Reading a nanobody interface with Splicing factor 3 subunit 1

The target, from Splicing factor 3 subunit 1: MPFVHPPPPMEDEPASKKLKTEDSLMPEEELLHKNKGPVSIKVQVPNMQDKTEWKLNGQVQVFILPLTDQVSVIKVKIHEATGIPAGKQQLQYEGIFIKDSNSLAHYSMANGAVIYLAPKERGGRKK

The starting nanobody: EVQLVESGGGLVQPGGSLRLSCAASGFTSPSYSMSWVRQAPGKGLEWVAVINDAGKGTDYVDSVKGRFTISRDNAKKSLYLQMNSLRAEDTAVYYCARANNGIIDINNLESLVRGQGTLVTVSS

Backbone model:
């Protein structure tokens, strides 16, 4: 029984915790001083078995990254594990879509941080 | 030829401690994350702990946090699991495993390169 589970589906009212904005984040240098080691990241992959070209089976992937690494490194790891290209990945942490160029420290990630992967929407042609 | 050999298992009473060891060979570099996984009787594999290549980053399944400590000695190519405050539900065969490209897929642990295992039995 894995301990990493998805957070509950977006709860209507209690899902709005104080960690929903970047304004509540600790400055990167202060976080690095306080939390010197790398952190364990858990990625919740969606269950989309109709996407047979990508291994999107609802699995949880665990890996450890330095706090100074950029989010783009997470996307590289996801690509290696699932086949979904980084450019088609959307990552959400604590209700925020996280940006490739920001560090994990920027988002104040700690051990056991859970990141939700979704494929980018391709709802229609944009031509 | 990657080889992983676990040892240190045994019979212990609840509340007791054991230290598991894993000797790794066939790696040319200590650049891989390593993990402990376990299989309770009649059950599938469960991820227990992971440690990064430098030995500085760790994480654990919630049921063992505060009781188990993963560590490694890269000079000796060895991985360890210190298990304290053991409970009956910790009874399992414990396997040392190498993470595939630094990634542990908790829902496909069978794909990991792992050793033969060492049995831990926690019983009064």
């Amino acid at each position: 029984m894995p301990f990493v589970h998805p957070p509950p589906p977006m709860e209507d009212e209690p899902a709005s915790k104080k960690l929903k904005t970047e304004d509540s984040l600790m400055p990167e240098e202060e976080l690095l001083h306080k939390n010197k080691g790398p952190v364990s990241i858990k990625v919740q992959v969606p269950n989309m078995q109709d996407k047979t070209e990508w291994k999107l089976n609802g699995q949880v992937q665990v890996f450890i990254l330095p706090l100074t690494d950029q989010v783009s490194v997470i996307k590289v790891k996801i690509h290696e594990a699932t086949g979904i290209p980084a450019g088609k990945q959307q990552l959400q942490y604590e209700g925020i879509f996280i940006k490739d160029s920001n560090s994990l420290a920027h988002y104040s990630m700690a051990n056991g941080a859970v990141i939700y992967l979704a494929p980018k929407e391709r709802g229609g042609r944009k031509k | 030829e990657v080889q992983l050999v676990e040892s240190g298992g045994g019979l212990v009473q609840p509340g007791g401690s054991l230290r598991l060891s894993c000797a790794a060979s066939g790696f040319t570099s200590p650049s891989y994350s390593m993990s402990w996984v376990r299989q309770a009787p009649g059950k599938g594999l469960e991820w227990v702990a992971v440690i990064n290549d430098a030995g500085k980053g760790t994480d654990y399944v919630d049921s063992v946090k505060g009781r188990f400590t993963i560590s490694r000695d890269n000079a000796k190519k060895s991985l360890y699991l210190q298990m304290n405050s053991l409970r009956a539900e910790d009874t399992a065969v414990y396997y040392c495993a190498r993470a595939n490209n630094g990634i542990i897929d908790i829902n496909n642990l069978e794909s990991l390169v792992r050793g033969q295992g060492t049995l831990v039995t926690v019983s009064s």

The site centres on the target's strand from Val60 to Ile64, flanked by Ser40 and Lys42 on another strand, Lys77 on a helix, and nearby loops. The binder meets it with its CDR2 and CDR3 loops. Numbering is sequential along each chain, with no antibody scheme. Every structure and change in binding here is computed, not measured. Each variant edits the best design so far and is compared with it.

Problem 1. In CDR2, Thr58 makes a backbone hydrogen bond to target Asn111. Is T58Y a good idea for binding? Solution. A bad idea: predicted binding drops sharply, and no reliable pose emerges. A backbone bond needs no particular side chain, so tyrosine's bulk may be the trouble.

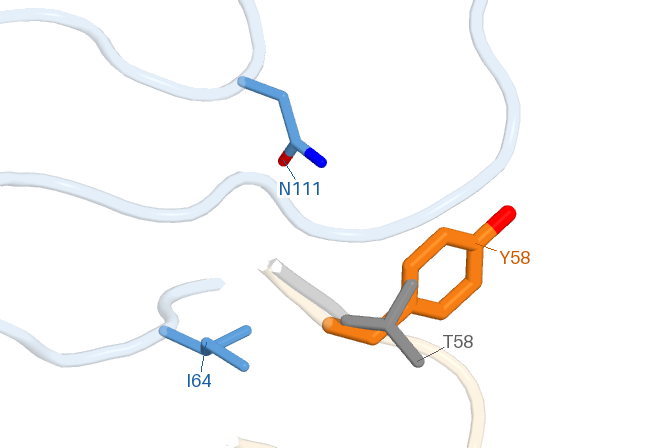
T58Y laid onto the earlier pose, with the old side chain gray, the new one orange, and target Ile64 and Asn111 blue. Each close-up shows one of several predicted models, with close polar atoms joined by dashes; some don't hold up in repeat predictions, and the text doesn't count them.

Problem 2. Lys56 in CDR2 only grazes target Pro38. Would K56N be an upgrade? Solution. Yes, a predicted upgrade, and it is carried forward. Asn56 rests against that proline, whose ring may suit a short, neutral side chain better than a long, charged one.

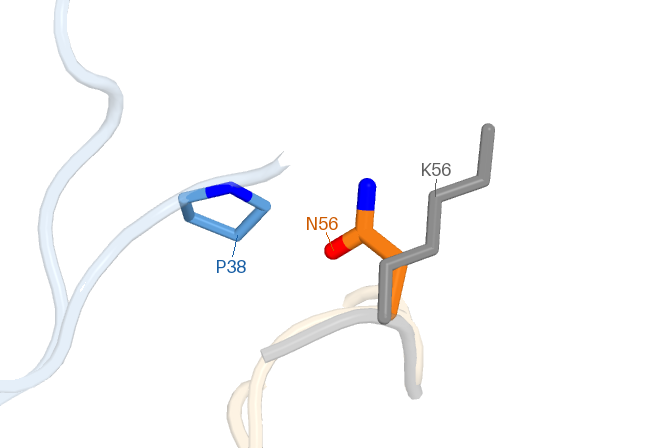
K56N beside target Pro38.

Problem 3. In CDR3, Asp105 lies against target Gln59, while Ile106 touches target Val60 and pairs with its backbone. Could D105N with I106F give a tighter hold? Solution. No, the modelled hold is far looser, with no dependable pose. The phenyl ring may crowd the paired backbones, though this variant alone cannot separate the edits.

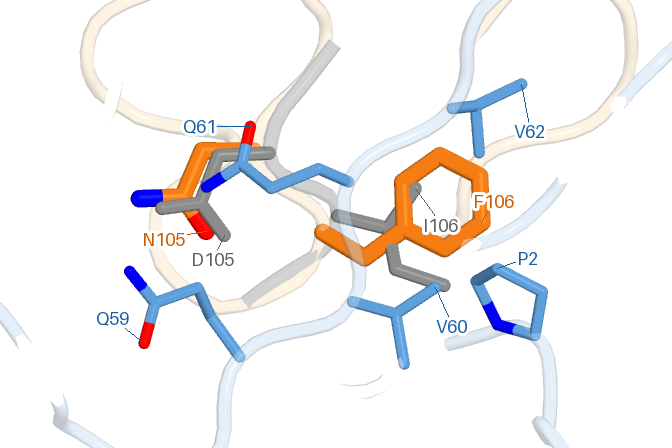
D105N and I106F near target Gln59, Val60, Gln61 and Val62.

Problem 4. The binder's Gly102 skims target Val62, Phe63 and Lys77, and its Ile103 nestles among target Gln61, Phe63, Lys77 and Ala81. Is G102R with I103Q a good idea? Solution. A bad one: expected binding falls steeply, and the binder's placement becomes uncertain. Arginine may lack room, or glutamine may be too polar for this niche between strand and helix.

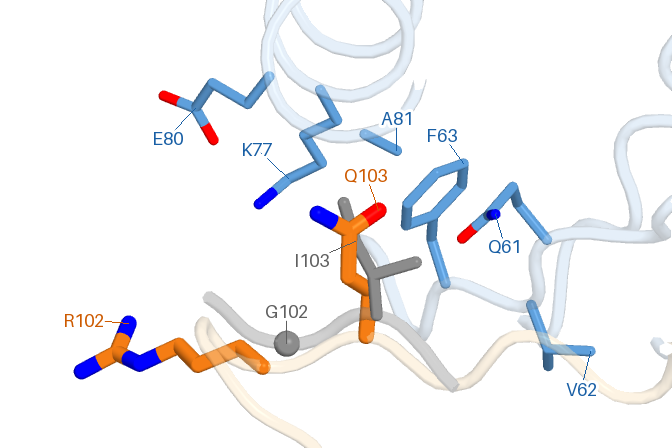
G102R and I103Q near target Gln61, Phe63, Lys77 and Ala81.

Problem 5. Next to Ile103 in its niche, the binder's Ile104 pairs backbones with target Val62. Suppose I103V and I104T go in together: an upgrade? Solution. No, a large predicted downgrade, without a convincing pose. Both edits remove hydrocarbon, which may underfill the niche or weaken the loop's own support.

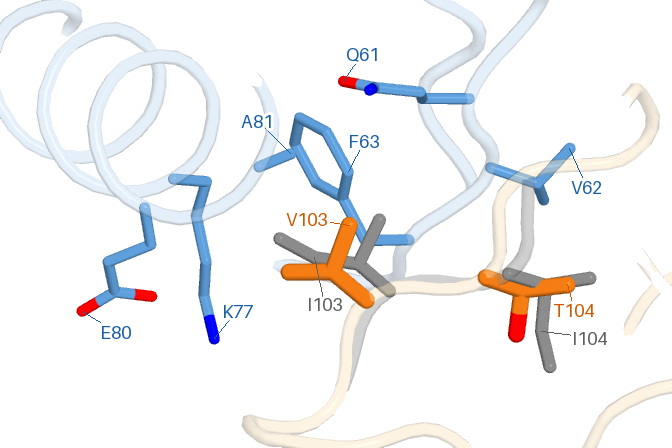
I103V and I104T laid onto the earlier pose, near target Val62, Phe63 and Lys77.

Problem 6. The binder's Gly102 touches the target only lightly, and its Ile104 bonds to target Val62 through the backbone. Could G102I with I104S tighten the hold? Solution. No, the computed hold is much looser, and no clear pose remains. The loop may need glycine's flexibility, isoleucine's bulk, or both.

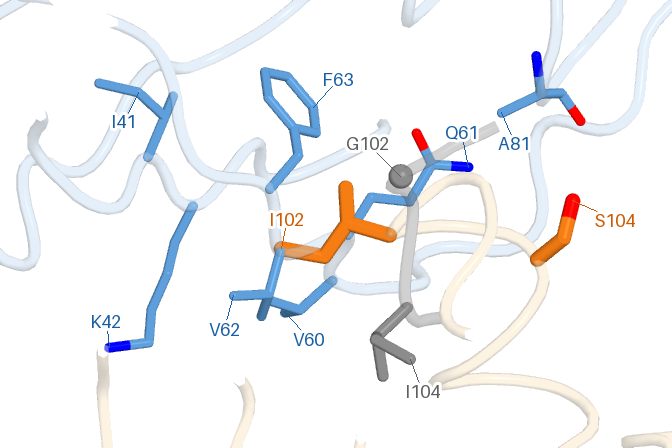
G102I and I104S laid onto the earlier pose, near target Val60, Val62 and Phe63.

Problem 7. The binder's Asp105 leans on target Gln59. Is D105N alone a good idea or a bad one? Solution. Neither, really: predicted binding holds steady, and the edit is not kept. Asn105 just brushes target Gln59, Val60 and Gln61. The charge seems dispensable, which points to I106F as the likely cause of the loss in variant 3.

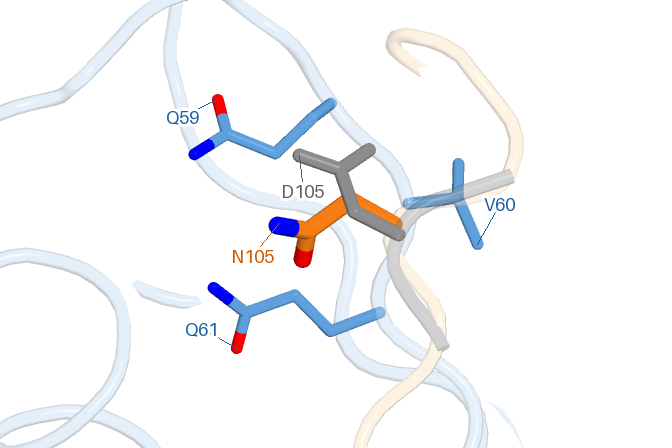
D105N beside target Gln59, Val60 and Gln61.

Problem 8. The binder's Ile103 sits among target Gln61, Phe63, Lys77 and Ala81. Would I103L be an upgrade? Solution. No, a severe predicted downgrade, with no trustworthy pose. Leucine matches isoleucine in size but branches one carbon farther out, so shape seems to matter as well as hydrophobicity.

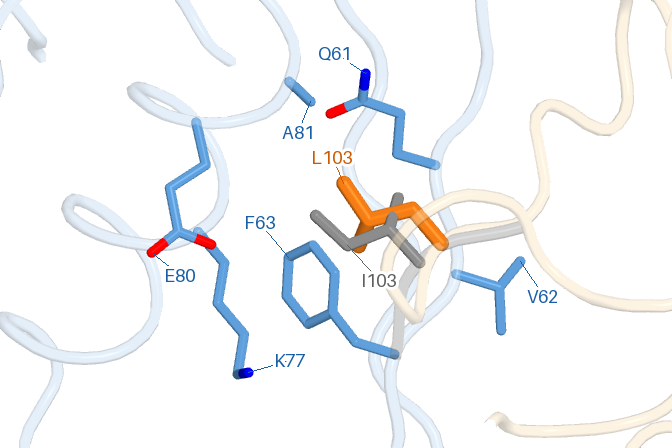
I103L among target Gln61, Phe63, Lys77 and Ala81.

Problem 9. In CDR1, neither Ser29 nor Ser33 keeps any lasting contact with the target. Could S29F with S33L give a tighter hold? Solution. Yes, a far tighter modelled hold, and both edits are carried forward. Leu33 settles against target Ile64, while Phe29 still has no consistent partner. The added hydrophobic contact is the likelier explanation, but neither edit is tested alone.

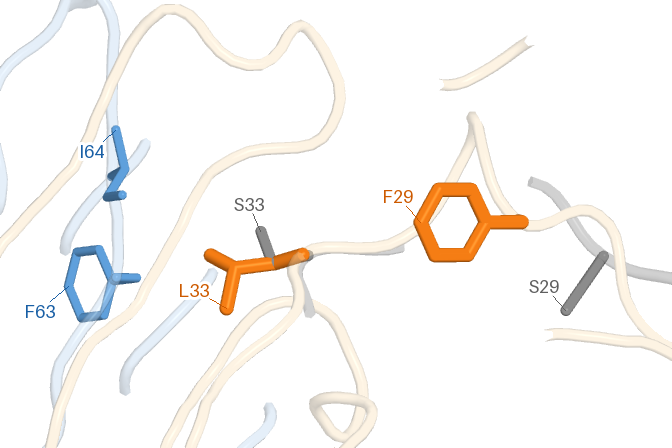
S29F and S33L, shown with target Phe63 and Ile64.

Problem 10. The binder's Ile51, in CDR2, grazes target Ile64, and its Asp105 rests on target Gln59. Is I51M with D105S a good idea? Solution. Neither good nor bad: predicted binding is about level, and the pair is not kept. Ser105 hydrogen-bonds to target Gln61. Met51 still only grazes target Ile64, and the binder's Val50 loses its packing there, so gain and loss may cancel.

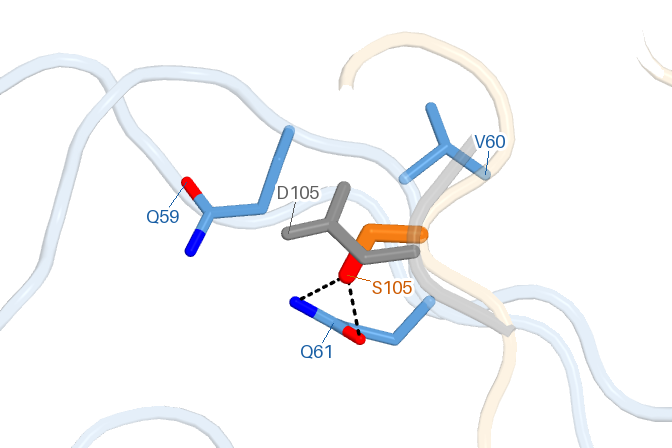
D105S beside target Gln59, Val60 and Gln61.

Problem 11. The binder's Gly102 lightly meets target Val62, Phe63 and Lys77. Suppose G102P is swapped in: an upgrade? Solution. No, a steep computed downgrade that leaves the pose unresolved. Every variant replacing this glycine fares badly, suggesting that the loop needs its small size or backbone freedom.

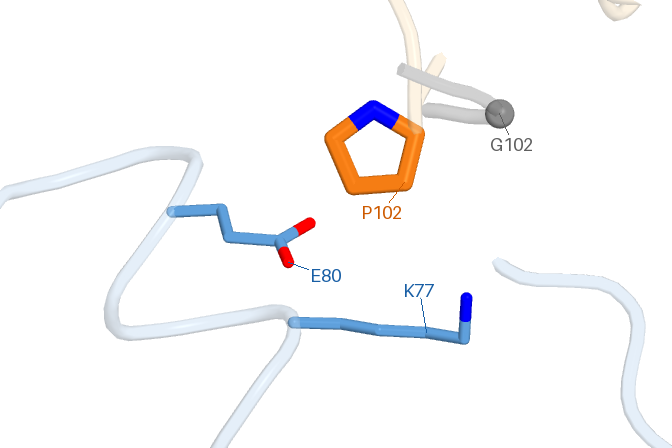
G102P near target Lys77 and Glu80.

Problem 12. The binder's Leu33 presses against target Ile64. Could L33F tighten the hold? Solution. No, the predicted hold is far looser, and the binder cannot be placed reliably. Phenylalanine is also hydrophobic, but its rigid ring probably does not fit the space.

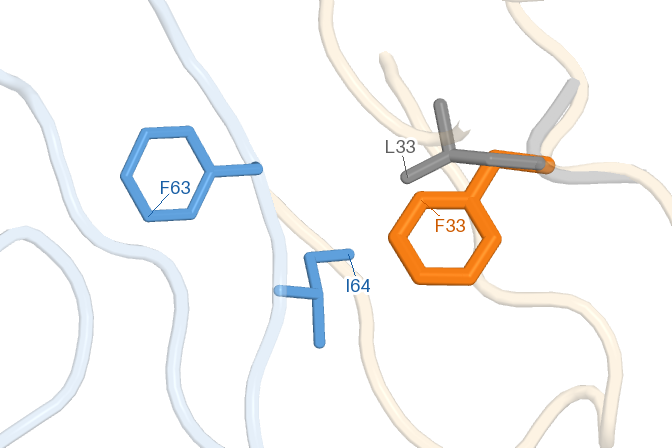
L33F laid onto the earlier pose, beside target Phe63 and Ile64.

Problem 13. The binder's Ile104 shares a backbone hydrogen bond with target Val62. Is I104L a good idea? Solution. A bad idea: expected binding drops heavily. Leu104 keeps the bond, but the binder's Asn101 loses its backbone hydrogen bond to target Lys77. Isoleucine's branching close to the backbone may help hold the loop in shape.

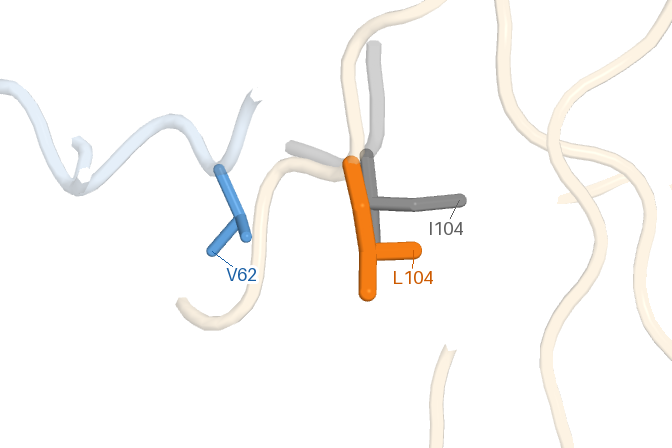
I104L beside target Val62.

Problem 14. The binder's Thr58 has its backbone bond to target Asn111, while its Asn107 lies against target Gln59 and hydrogen-bonds to the backbone of target Val60. Would T58H with N107I be an upgrade? Solution. More of a wash in the prediction, and neither edit is kept. His58 retains the backbone bond, and Ile107 keeps the packing but loses the hydrogen bond. Both positions seem to have some latitude, unless the edits offset each other.

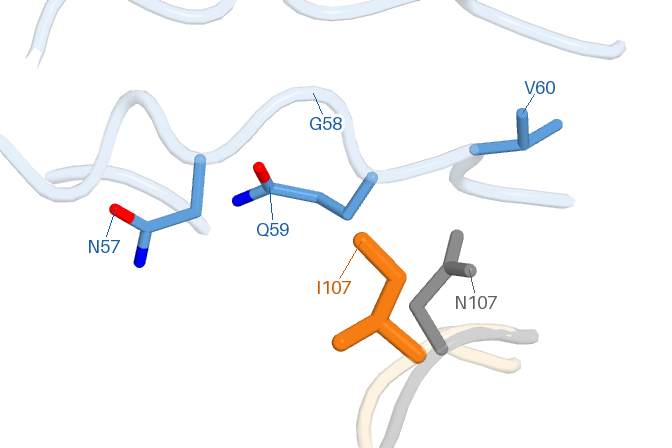
N107I near target Gly58, Gln59 and Val60.

Problem 15. In CDR2, Asn52 rests on target Ile64 and Thr58 bonds to target Asn111. Could N52I with T58Q give a tighter hold? Solution. No, a much looser computed hold, with no credible pose. Isoleucine may crowd the binder residues gathered around target Ile64, though the glutamine could also be responsible.

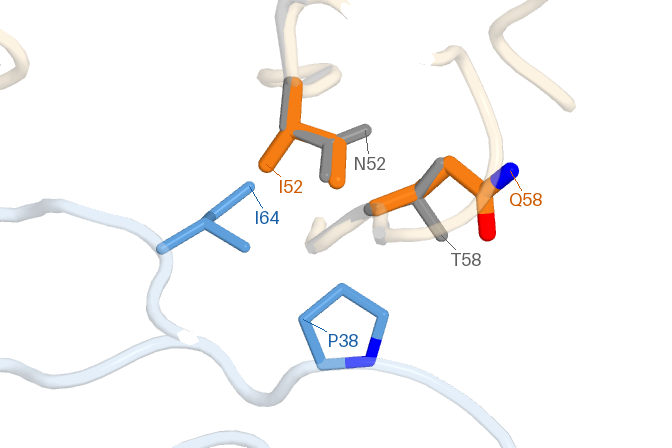
N52I and T58Q laid onto the earlier pose, near target Pro38 and Ile64.

Problem 16. The binder's Leu33 covers part of target Ile64. Is L33E a good idea? Solution. A bad idea: predicted binding drops. Glu33 makes only glancing contact with that isoleucine, probably because a charged carboxylate is a poor partner for hydrocarbon.

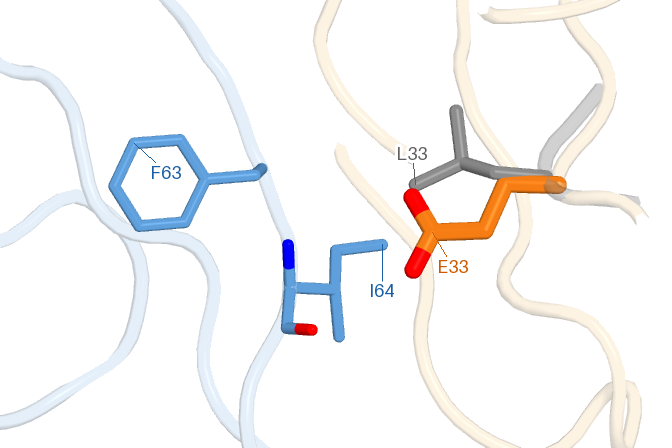
L33E beside target Phe63 and Ile64.

Problem 17. The binder's Asp59 touches and hydrogen-bonds to target Ser40 and forms a salt bridge with target Lys42. Its Ile106 lies on target Val60 and Val62, pairing backbones with the former. Would D59Q with I106E be an upgrade? Solution. No, a large predicted downgrade, with the pose in doubt. Glutamine cannot form the salt bridge, and glutamate would put a charge against two valines. Either could explain the loss.

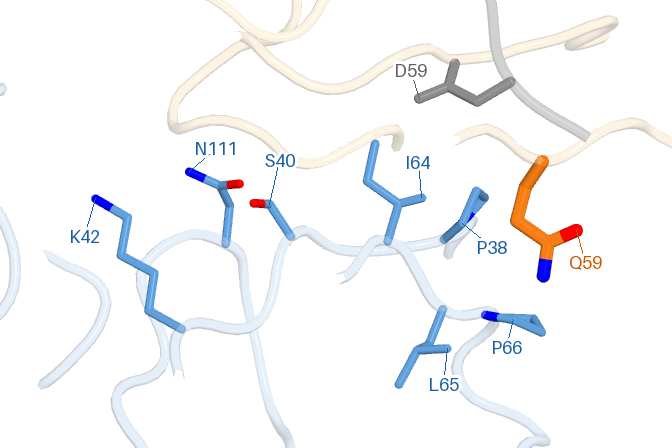
D59Q near target Ser40, Lys42 and Ile64.

The best design overall is variant 9, which carries S29F, S33L and K56N. It is predicted to bind far better than the start, with a confidently modelled interface.

Its sequence: EVQLVESGGGLVQPGGSLRLSCAASGFTFPSYLMSWVRQAPGKGLEWVAVINDAGNGTDYVDSVKGRFTISRDNAKKSLYLQMNSLRAEDTAVYYCARANNGIIDINNLESLVRGQGTLVTVSS

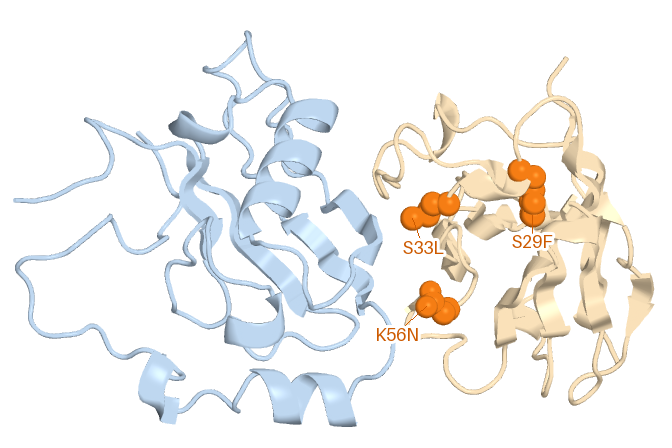
The whole final complex, with the target pale blue, the binder pale orange, and side chains that differ from the start as orange spheres.

Along the target's strand, the predictions favor a CDR3 that pairs backbones with target Val60 and Val62. They prefer glycine at binder position 102 and isoleucine at 103, 104 and 106, with Ile103 reaching between strand and helix. Binder position 105 accepts other small polar residues, and 107 may also have latitude.

Around target Ile64, they favor a medium-sized aliphatic side chain, leucine, at binder position 33, alongside the binder's Val50 and Asn52. Asparagine at binder position 56 suits target Pro38. The best design also keeps Thr58's backbone bond to target Asn111, while its Asp59 and framework Trp47 both meet target Lys42.

On the binder, the predictions argue against phenylalanine or glutamate at 33, tyrosine at 58, proline at 102, and even leucine at 103 or 104. Less certainly, since these edits come in pairs, they also discourage isoleucine at 52, losing the charge at 59, and a ring or negative charge at 106.